# A nanobody against a bacterial arylsulfatase

The surface this nanobody covers consists of neighbouring helices and an adjoining loop, where acidic, amide and hydrophobic side chains lie close together. It belongs to an arylsulfatase from Alphaproteobacteria, possibly a single domain of the enzyme. All structures here are computed, and each effect on binding reflects how a structure prediction model rates the interface, with nothing measured.

Target sequence: MVNARIGVLSPVNLAFPAVKDAFSELWPEADPICLLDESLYTDFVNSDFTVQPNLPEEAYTRIANLFQYSKNTGVDGIIFCGSVFGALVEEGRKALDIPVLTSFEGMIEEAFSFGSRIGIVTTAEGSLSCLIDDINRYADNNLAEYTIVSEVADGAFQKALDGDIESSDAMVIESASLVTECDSLMLGQFSMGRVAQKIINIVEKPVLTAPECAVKKMKRLMEV

Starting nanobody: QVQLVESGGGVVQTGDSLMLSCTVSGHISSNPLMGWFRQTPRKQREFVAAINAAGTKSIYGNSVKGRFTVSRDNAKNMVYLRMNSLKPEDTAVYFCAVKNLFGGPFDSPDSYIYWGQGTQVTVSS

Folding the sequences together gives this model.
Amino acid sequence: MVNARIGVLSPVNLAFPAVKDAFSELWPEADPICLLDESLYTDFVNSDFTVQPNLPEEAYTRIANLFQYSKNTGVDGIIFCGSVFGALVEEGRKALDIPVLTSFEGMIEEAFSFGSRIGIVTTAEGSLSCLIDDINRYADNNLAEYTIVSEVADGAFQKALDGDIESSDAMVIESASLVTECDSLMLGQFSMGRVAQKIINIVEKPVLTAPECAVKKMKRLMEV
Amino acid sequence: QVQLVESGGGVVQTGDSLMLSCTVSGHISSNPLMGWFRQTPRKQREFVAAINAAGTKSIYGNSVKGRFTVSRDNAKNMVYLRMNSLKPEDTAVYFCAVKNLFGGPFDSPDSYIYWGQGTQVTVSS
């Protein structure tokens, strides 16, 4: 039996460890093949983590070409780890006949399976905005009704960069504890896997992470 | 493994009413948005109606708005299309379909993953 070959495409190297860990844990039979294009962030993303509004066609073309290149290497599916590009990925994948998943779509599907009250914790305002945009498109396309409650653990990302992991995790856990009126809690950054385990032990609701949910969804798509 | 079976089609007169049913069986991971489409020979499928998972929100194609009503009974896994004030232009094969959650807009046939075989509705002048 031939193992599924999954393209893991990212504008940043930092996303790859979390996705590879998710494959190892949830789908060890698969062959994840990483492809990095750091120019996507340099060329199309502002310092506040938004896509430049005057370049959407050029960014679309670049992403669509990257998907076609990855398909031509023989992948059976693609997971794209650039959360700021959700809308462009959704548009660019229309040209392909293999599955291409956005960063957040597996997590969004799973969150709505628990109910319509959506909880979110991030360490950055830009990440929260990207996830909310993806949720809004999902809801519009499915006529779904929902509410969002969210917290940004401001400063936690910088603490982690400075090497103070314990302070960073404590700030995220405190923020997660404040998100109470929801049916599930989404962690809005790929790098939150470590803190996810700590949060699961404290909150009384499902805790969802994007890399794990993306791998679970891709596995389901390949088992058909 | 997922099957959709439409029923209730037939031959009716202009001005009549008709109700179509769609039975959904098999494993679906969650209650999906359901759509109704119709097709005449040598034409693309036309969007007729969609209803969200909860059954609380529905939307209609311009040509049927005000005349058709979509509903669902989630306990029975049934979706319905009530068609009032039928016109000869409504003559078509009617299909129910299950939307792919991330498949795009509700009014595009490409957004739907499972389709029924269709039921013929013929409206005589």

Numbering is sequential along each chain, not by an antibody scheme. Mutations are always in the binder, and each variant is built on and compared with the template, the best design so far.

## CDR2 and the target loop

N52->M, in CDR2, is predicted to impair binding severely. The asparagine lies against target L143 and hydrogen-bonds to its backbone, whereas the methionine variant cannot be placed reliably. Methionine is longer and has no amide, so losing that bond is a plausible cause.

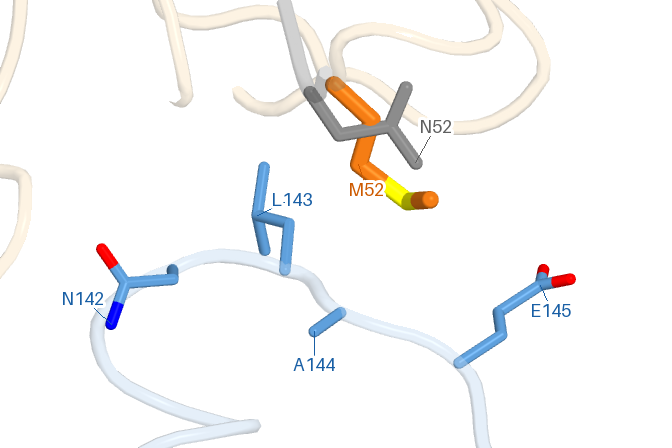
N52->M near target L143, with the old side chain gray, the new one orange and target residues blue. Only one of the repeated predictions is pictured each time, with dashes for its possible hydrogen bonds; the text goes by what most predictions agree on, which may be fewer bonds.

## CDR3 along the helices

F102->L, G104->D and F106->L, all in CDR3, together score far below the template. F102 normally rests against target E105, I108, E109 and Y138, with its backbone bonded to target R93. G104 grazes target N141, and F106 covers target L143. The variant has no dependable binding position, and the cost cannot be divided among its mutations.

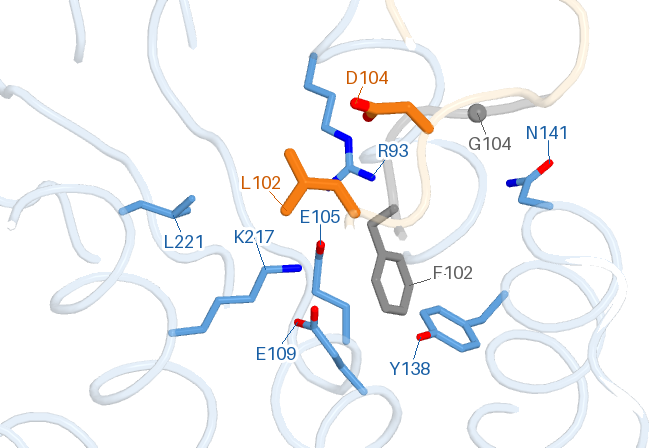
F102->L and G104->D, with target R93, E109, Y138 and N141.

L101->A, also in CDR3, comes out ahead in the prediction and becomes the template. Like leucine, alanine touches target E109 and makes a backbone hydrogen bond to target N142, but it also meets target Y138. The smaller side chain may let the loop settle closer to the helices.

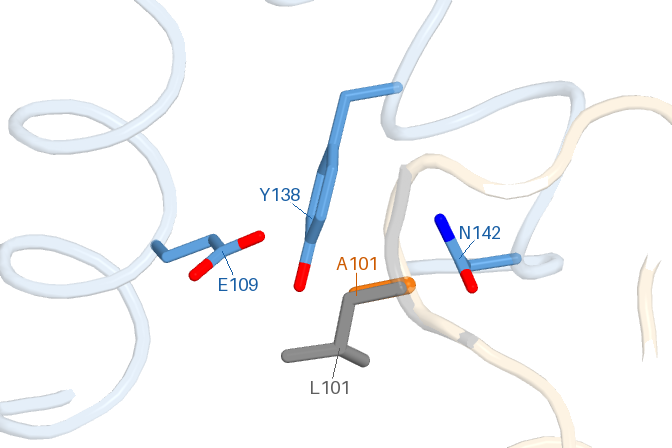
L101->A beside target E109, Y138 and N142.

The pair G104->T and F106->T is expected to reduce affinity sharply. The light contact with target N141 and the aromatic cover on target L143 give way to an uncertain placement. Threonine's branched side chain could restrict the loop at 104 or be too short at 106.

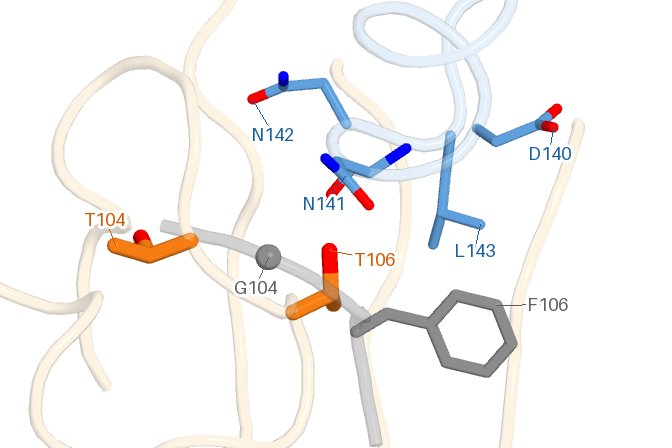
F106->T and G104->T near target N141 and L143.

K99->Y with G104->S is predicted to be strongly deleterious. In the template, K99 of CDR3 hydrogen-bonds to target N142 and the backbone of target N141, which G104 brushes. No trustworthy complex emerges for the variant. A rigid ring probably cannot replace lysine's flexible donor, although the serine may share responsibility.

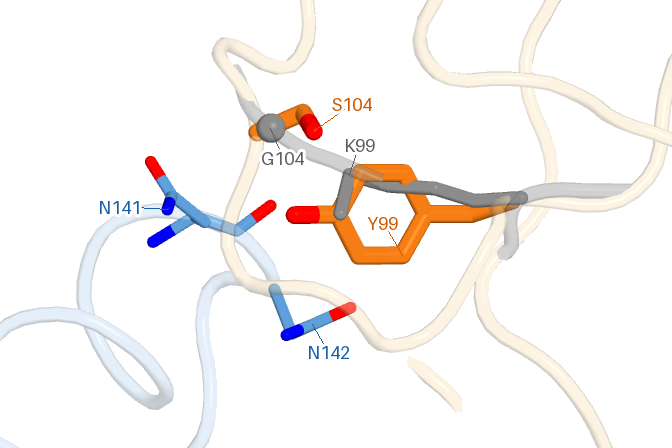
K99->Y and G104->S laid onto the earlier design's pose, beside target N141 and N142.

Combining A101->L with F102->Y scores below the template. Leucine only skims target E109, Y138 and N142, without alanine's backbone bond. Tyrosine touches target E109 and K217 but gives up phenylalanine's other contacts, including the bond to target R93. The added bulk seems to unseat this stretch.

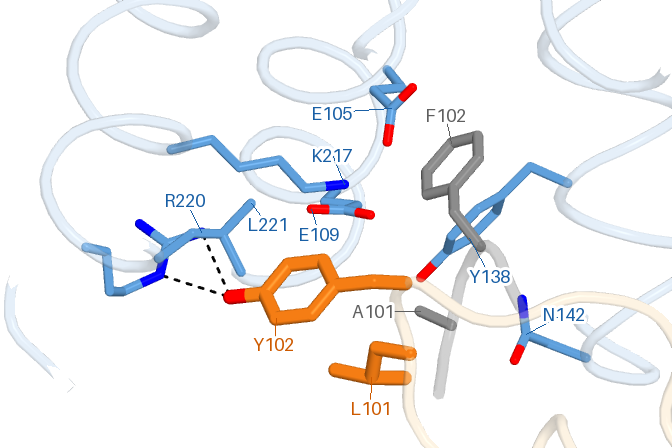
F102->Y and A101->L among target E109, Y138, N142 and K217.

A101->N together with F106->Y is predicted to improve binding, and both are carried forward. Asparagine keeps alanine's contacts and adds a hydrogen bond to target E109, a natural partner for an amide donor. Tyrosine covers target L143 as phenylalanine did. The new bond may explain the gain, but neither mutation is tested alone.

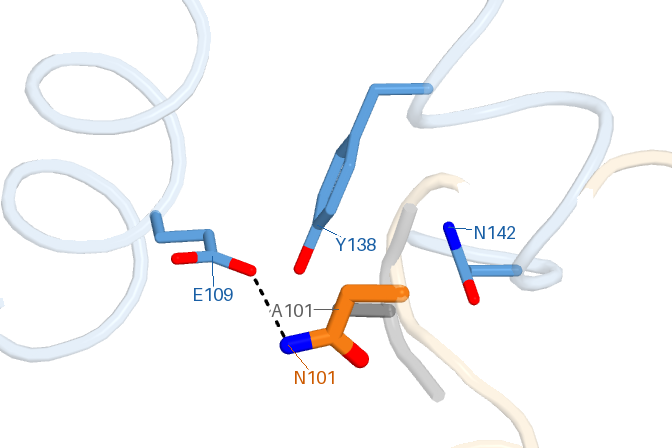
A101->N with target E109, Y138 and N142.

G104->Y on its own comes out behind in the prediction. The ring makes no more of target N141 than glycine did. Although Y106 gains a backbone bond to that residue, K99 loses its own bond there and N101 leaves target E109. The tyrosine appears to shift its neighbours without finding a partner.

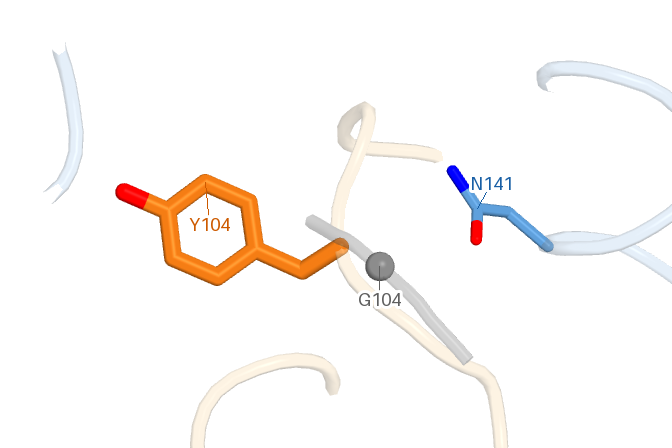
G104->Y near target N141.

L33->R in CDR1, paired with F102->P, scores far below the template. L33 ordinarily nestles against target N142 and L143 while F102 spans the helical surface, but the variant's position is unresolved. Arginine puts charge beside a hydrophobic residue and proline constrains the backbone, so either could be responsible.

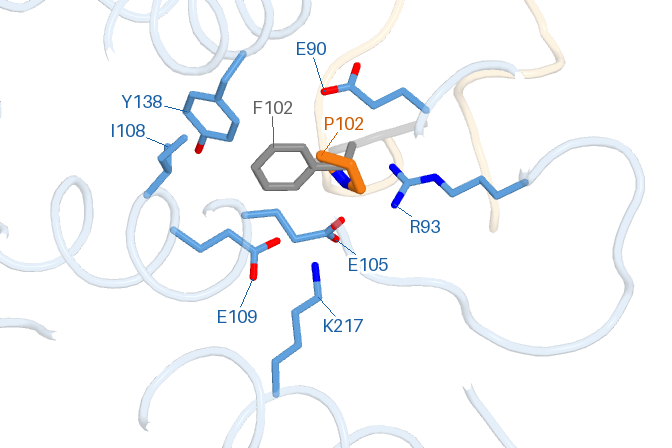
F102->P laid onto the earlier design's pose, with target R93, E105, I108, E109 and Y138.

A large drop in affinity is expected for N101->L with F102->Y. Leucine retains target Y138 and the backbone bond to target N142, but cannot donate asparagine's hydrogen bond to target E109. Tyrosine keeps only E109 of phenylalanine's partners. A new contact between Y106 and target N141 evidently does not compensate.

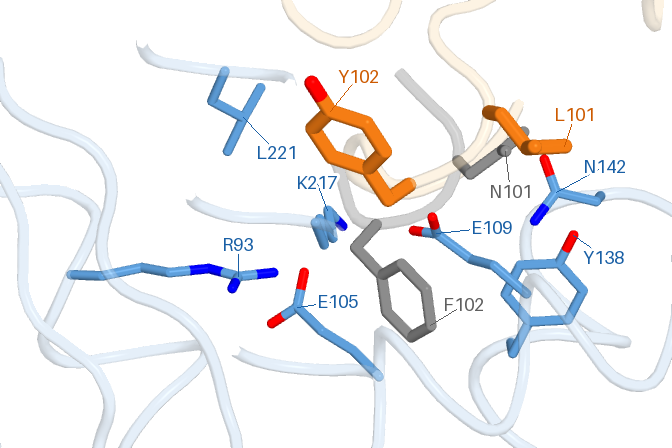
F102->Y and N101->L near target R93, E109, Y138 and N142.

## Across the three CDRs

T56->Q in CDR2 and N101->E are jointly predicted to be deleterious. Threonine hydrogen-bonds to target E145, while glutamine finds no lasting partner. Glutamate at 101 gains a hydrogen bond to target Y138 but sits close to target E109, so a favourable bond there probably becomes repulsion between like charges.

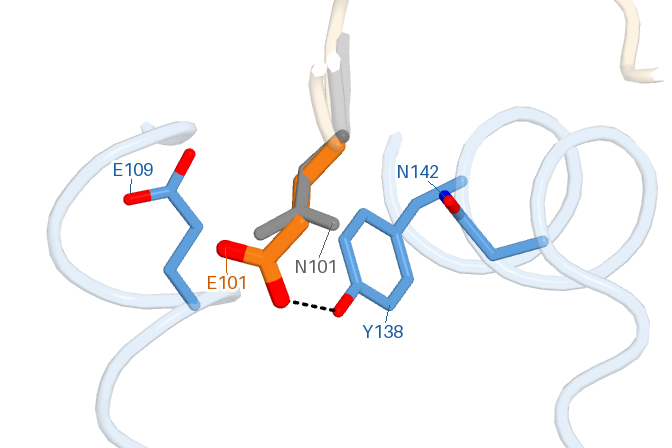
N101->E beside target E109, Y138 and N142.

P105->Y, in CDR3, scores below the template. Both residues make only glancing contact with target N141, so the contacts do not explain the result. Proline may help to hold the loop's shape.

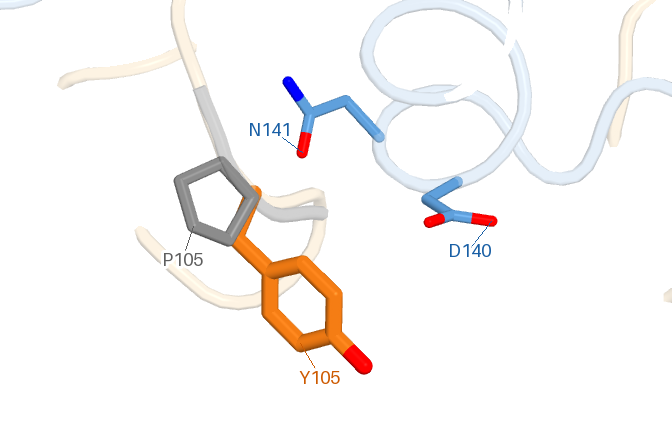
P105->Y near target D140 and N141.

N31->L and P32->N in CDR1, together with F102->D, are expected to enhance affinity, and all three enter the template. Leucine brushes target F112 and S113 where asparagine had no steady partner, and position 32 stays out of contact. Aspartate abandons phenylalanine's contacts and makes a backbone bond to target N142.

The rest of CDR3 changes partners too. The backbones of N101 and G103 bond to target Y138 and N141 respectively, and Y106 leans on N141. Meanwhile, K99 loses its bond to N141 and N101 leaves target E109. The gain may come from this reseating of the loop, which cannot be credited to one mutation.

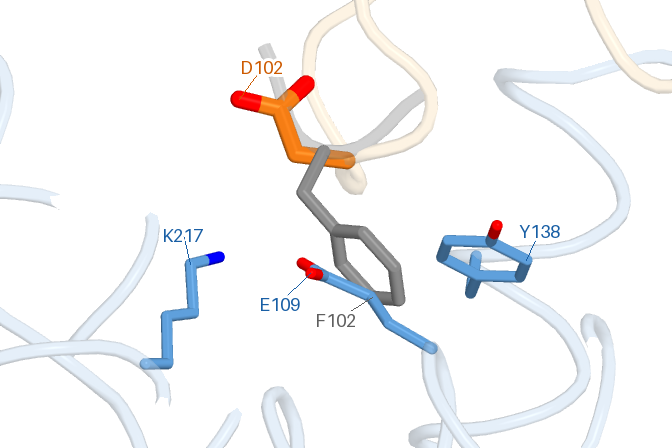
F102->D, with the old binder laid onto the new pose, near target E109, Y138 and K217.

In CDR3, N100->R with G104->Y scores above the template, and both are kept. Arginine only grazes target N142, as asparagine did, and N101 loses its backbone bond to target Y138. Tyrosine now lies against target R93, and aromatic rings pair well with arginine's flat, charged end. G104->Y scored lower earlier, so its effect probably depends on the reseated loop or on R100.

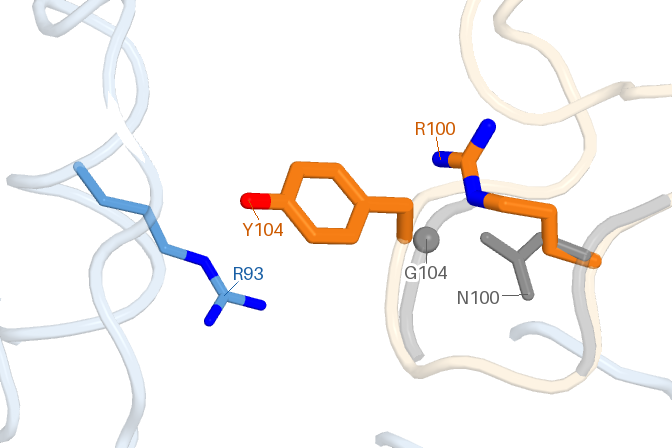
G104->Y and N100->R, with target R93.

L31->F with G103->M is predicted to impair binding. Leucine sits against target F112, whereas the larger ring only skims F112 and S113. Methionine keeps glycine's backbone bond to target N141 and reaches target E105, D134 and Y138, while Y106 gains a backbone bond to N141. The extra contacts may be poor ones, since they put a nonpolar chain beside acidic groups.

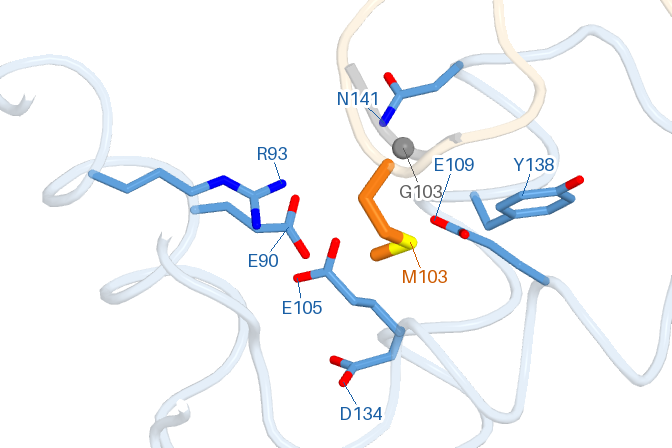
G103->M among target E105, D134, Y138 and N141.

T56->E plus D102->L comes out behind in the prediction. Glutamate loses threonine's hydrogen bond to target E145, whose charge may repel it. Leucine preserves the backbone bond to target N142 and adds contact with target E109, Y138 and N142. L31 also reaches target S113, and the G103 backbone bonds to target R93. These gains make position 56 the likelier liability, though it is not isolated.

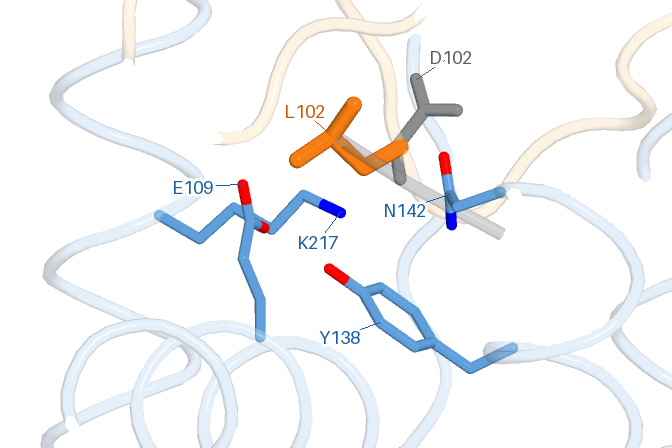
D102->L beside target E109, Y138 and N142.

I59->V in CDR2, with K99->R and Y106->K, is expected to reduce affinity greatly. Valine still touches target L143, and arginine keeps the bond to target N142 while adding one to the target N141 backbone. Lysine retains tyrosine's contact with N141, adds a backbone bond there, reaches L143 and forms a salt bridge with target D140.

Elsewhere, however, L31 leaves target F112, D102 loses its bond to N142, and Y104 moves from target R93 to N141. The local gains seem to come at the expense of the wider fit.

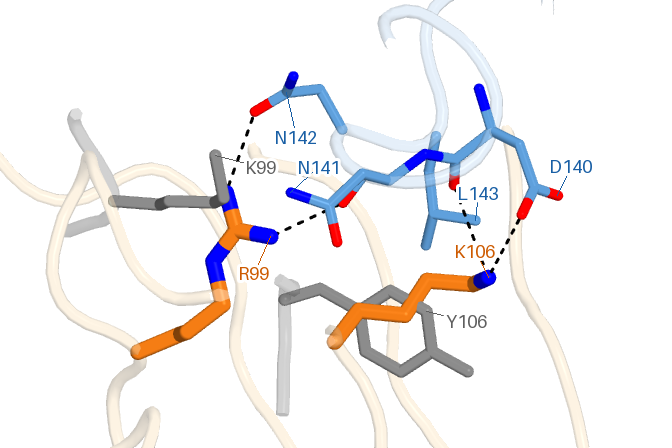
Y106->K and K99->R with target D140, N141, N142 and L143.

## The whole interface

The best design overall carries N31->L, P32->N, N100->R, L101->N, F102->D, G104->Y and F106->Y. It scores far above the starting nanobody, and its interface is predicted with confidence.

Final nanobody: QVQLVESGGGVVQTGDSLMLSCTVSGHISSLNLMGWFRQTPRKQREFVAAINAAGTKSIYGNSVKGRFTVSRDNAKNMVYLRMNSLKPEDTAVYFCAVKRNDGYPYDSPDSYIYWGQGTQVTVSS

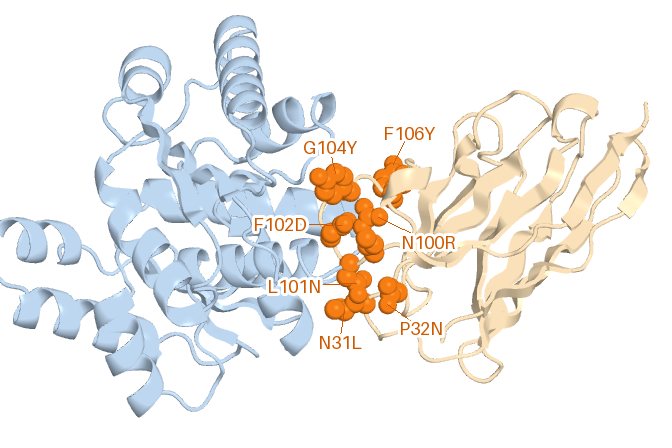
The final complex, with the target pale blue, the binder pale orange and side chains that differ from the start as orange spheres.

The predictions favor a binder centred on target N141, N142 and L143. Binder L33, I59 and the long chain of K57 surround L143, while the amide of N52 bonds to its backbone. The small hydroxyl side chain of T56 bonds to target E145, and K99 donates to N142. The backbones of D102 and G103 hold N142 and N141, with an aromatic ring at 106 alongside. At the edges, L31 meets target F112 and, in this setting, Y104 meets target R93.

The predictions also favor a compact, uncharged residue at 101 and proline over tyrosine at 105. They argue against methionine at 52 and, less directly because mutations came in groups, against longer side chains at 56, acids facing target E109 or E145, tyrosine at 102 and removal of the ring at 106. Added contacts are worth little if the rest of the interface loosens to make them.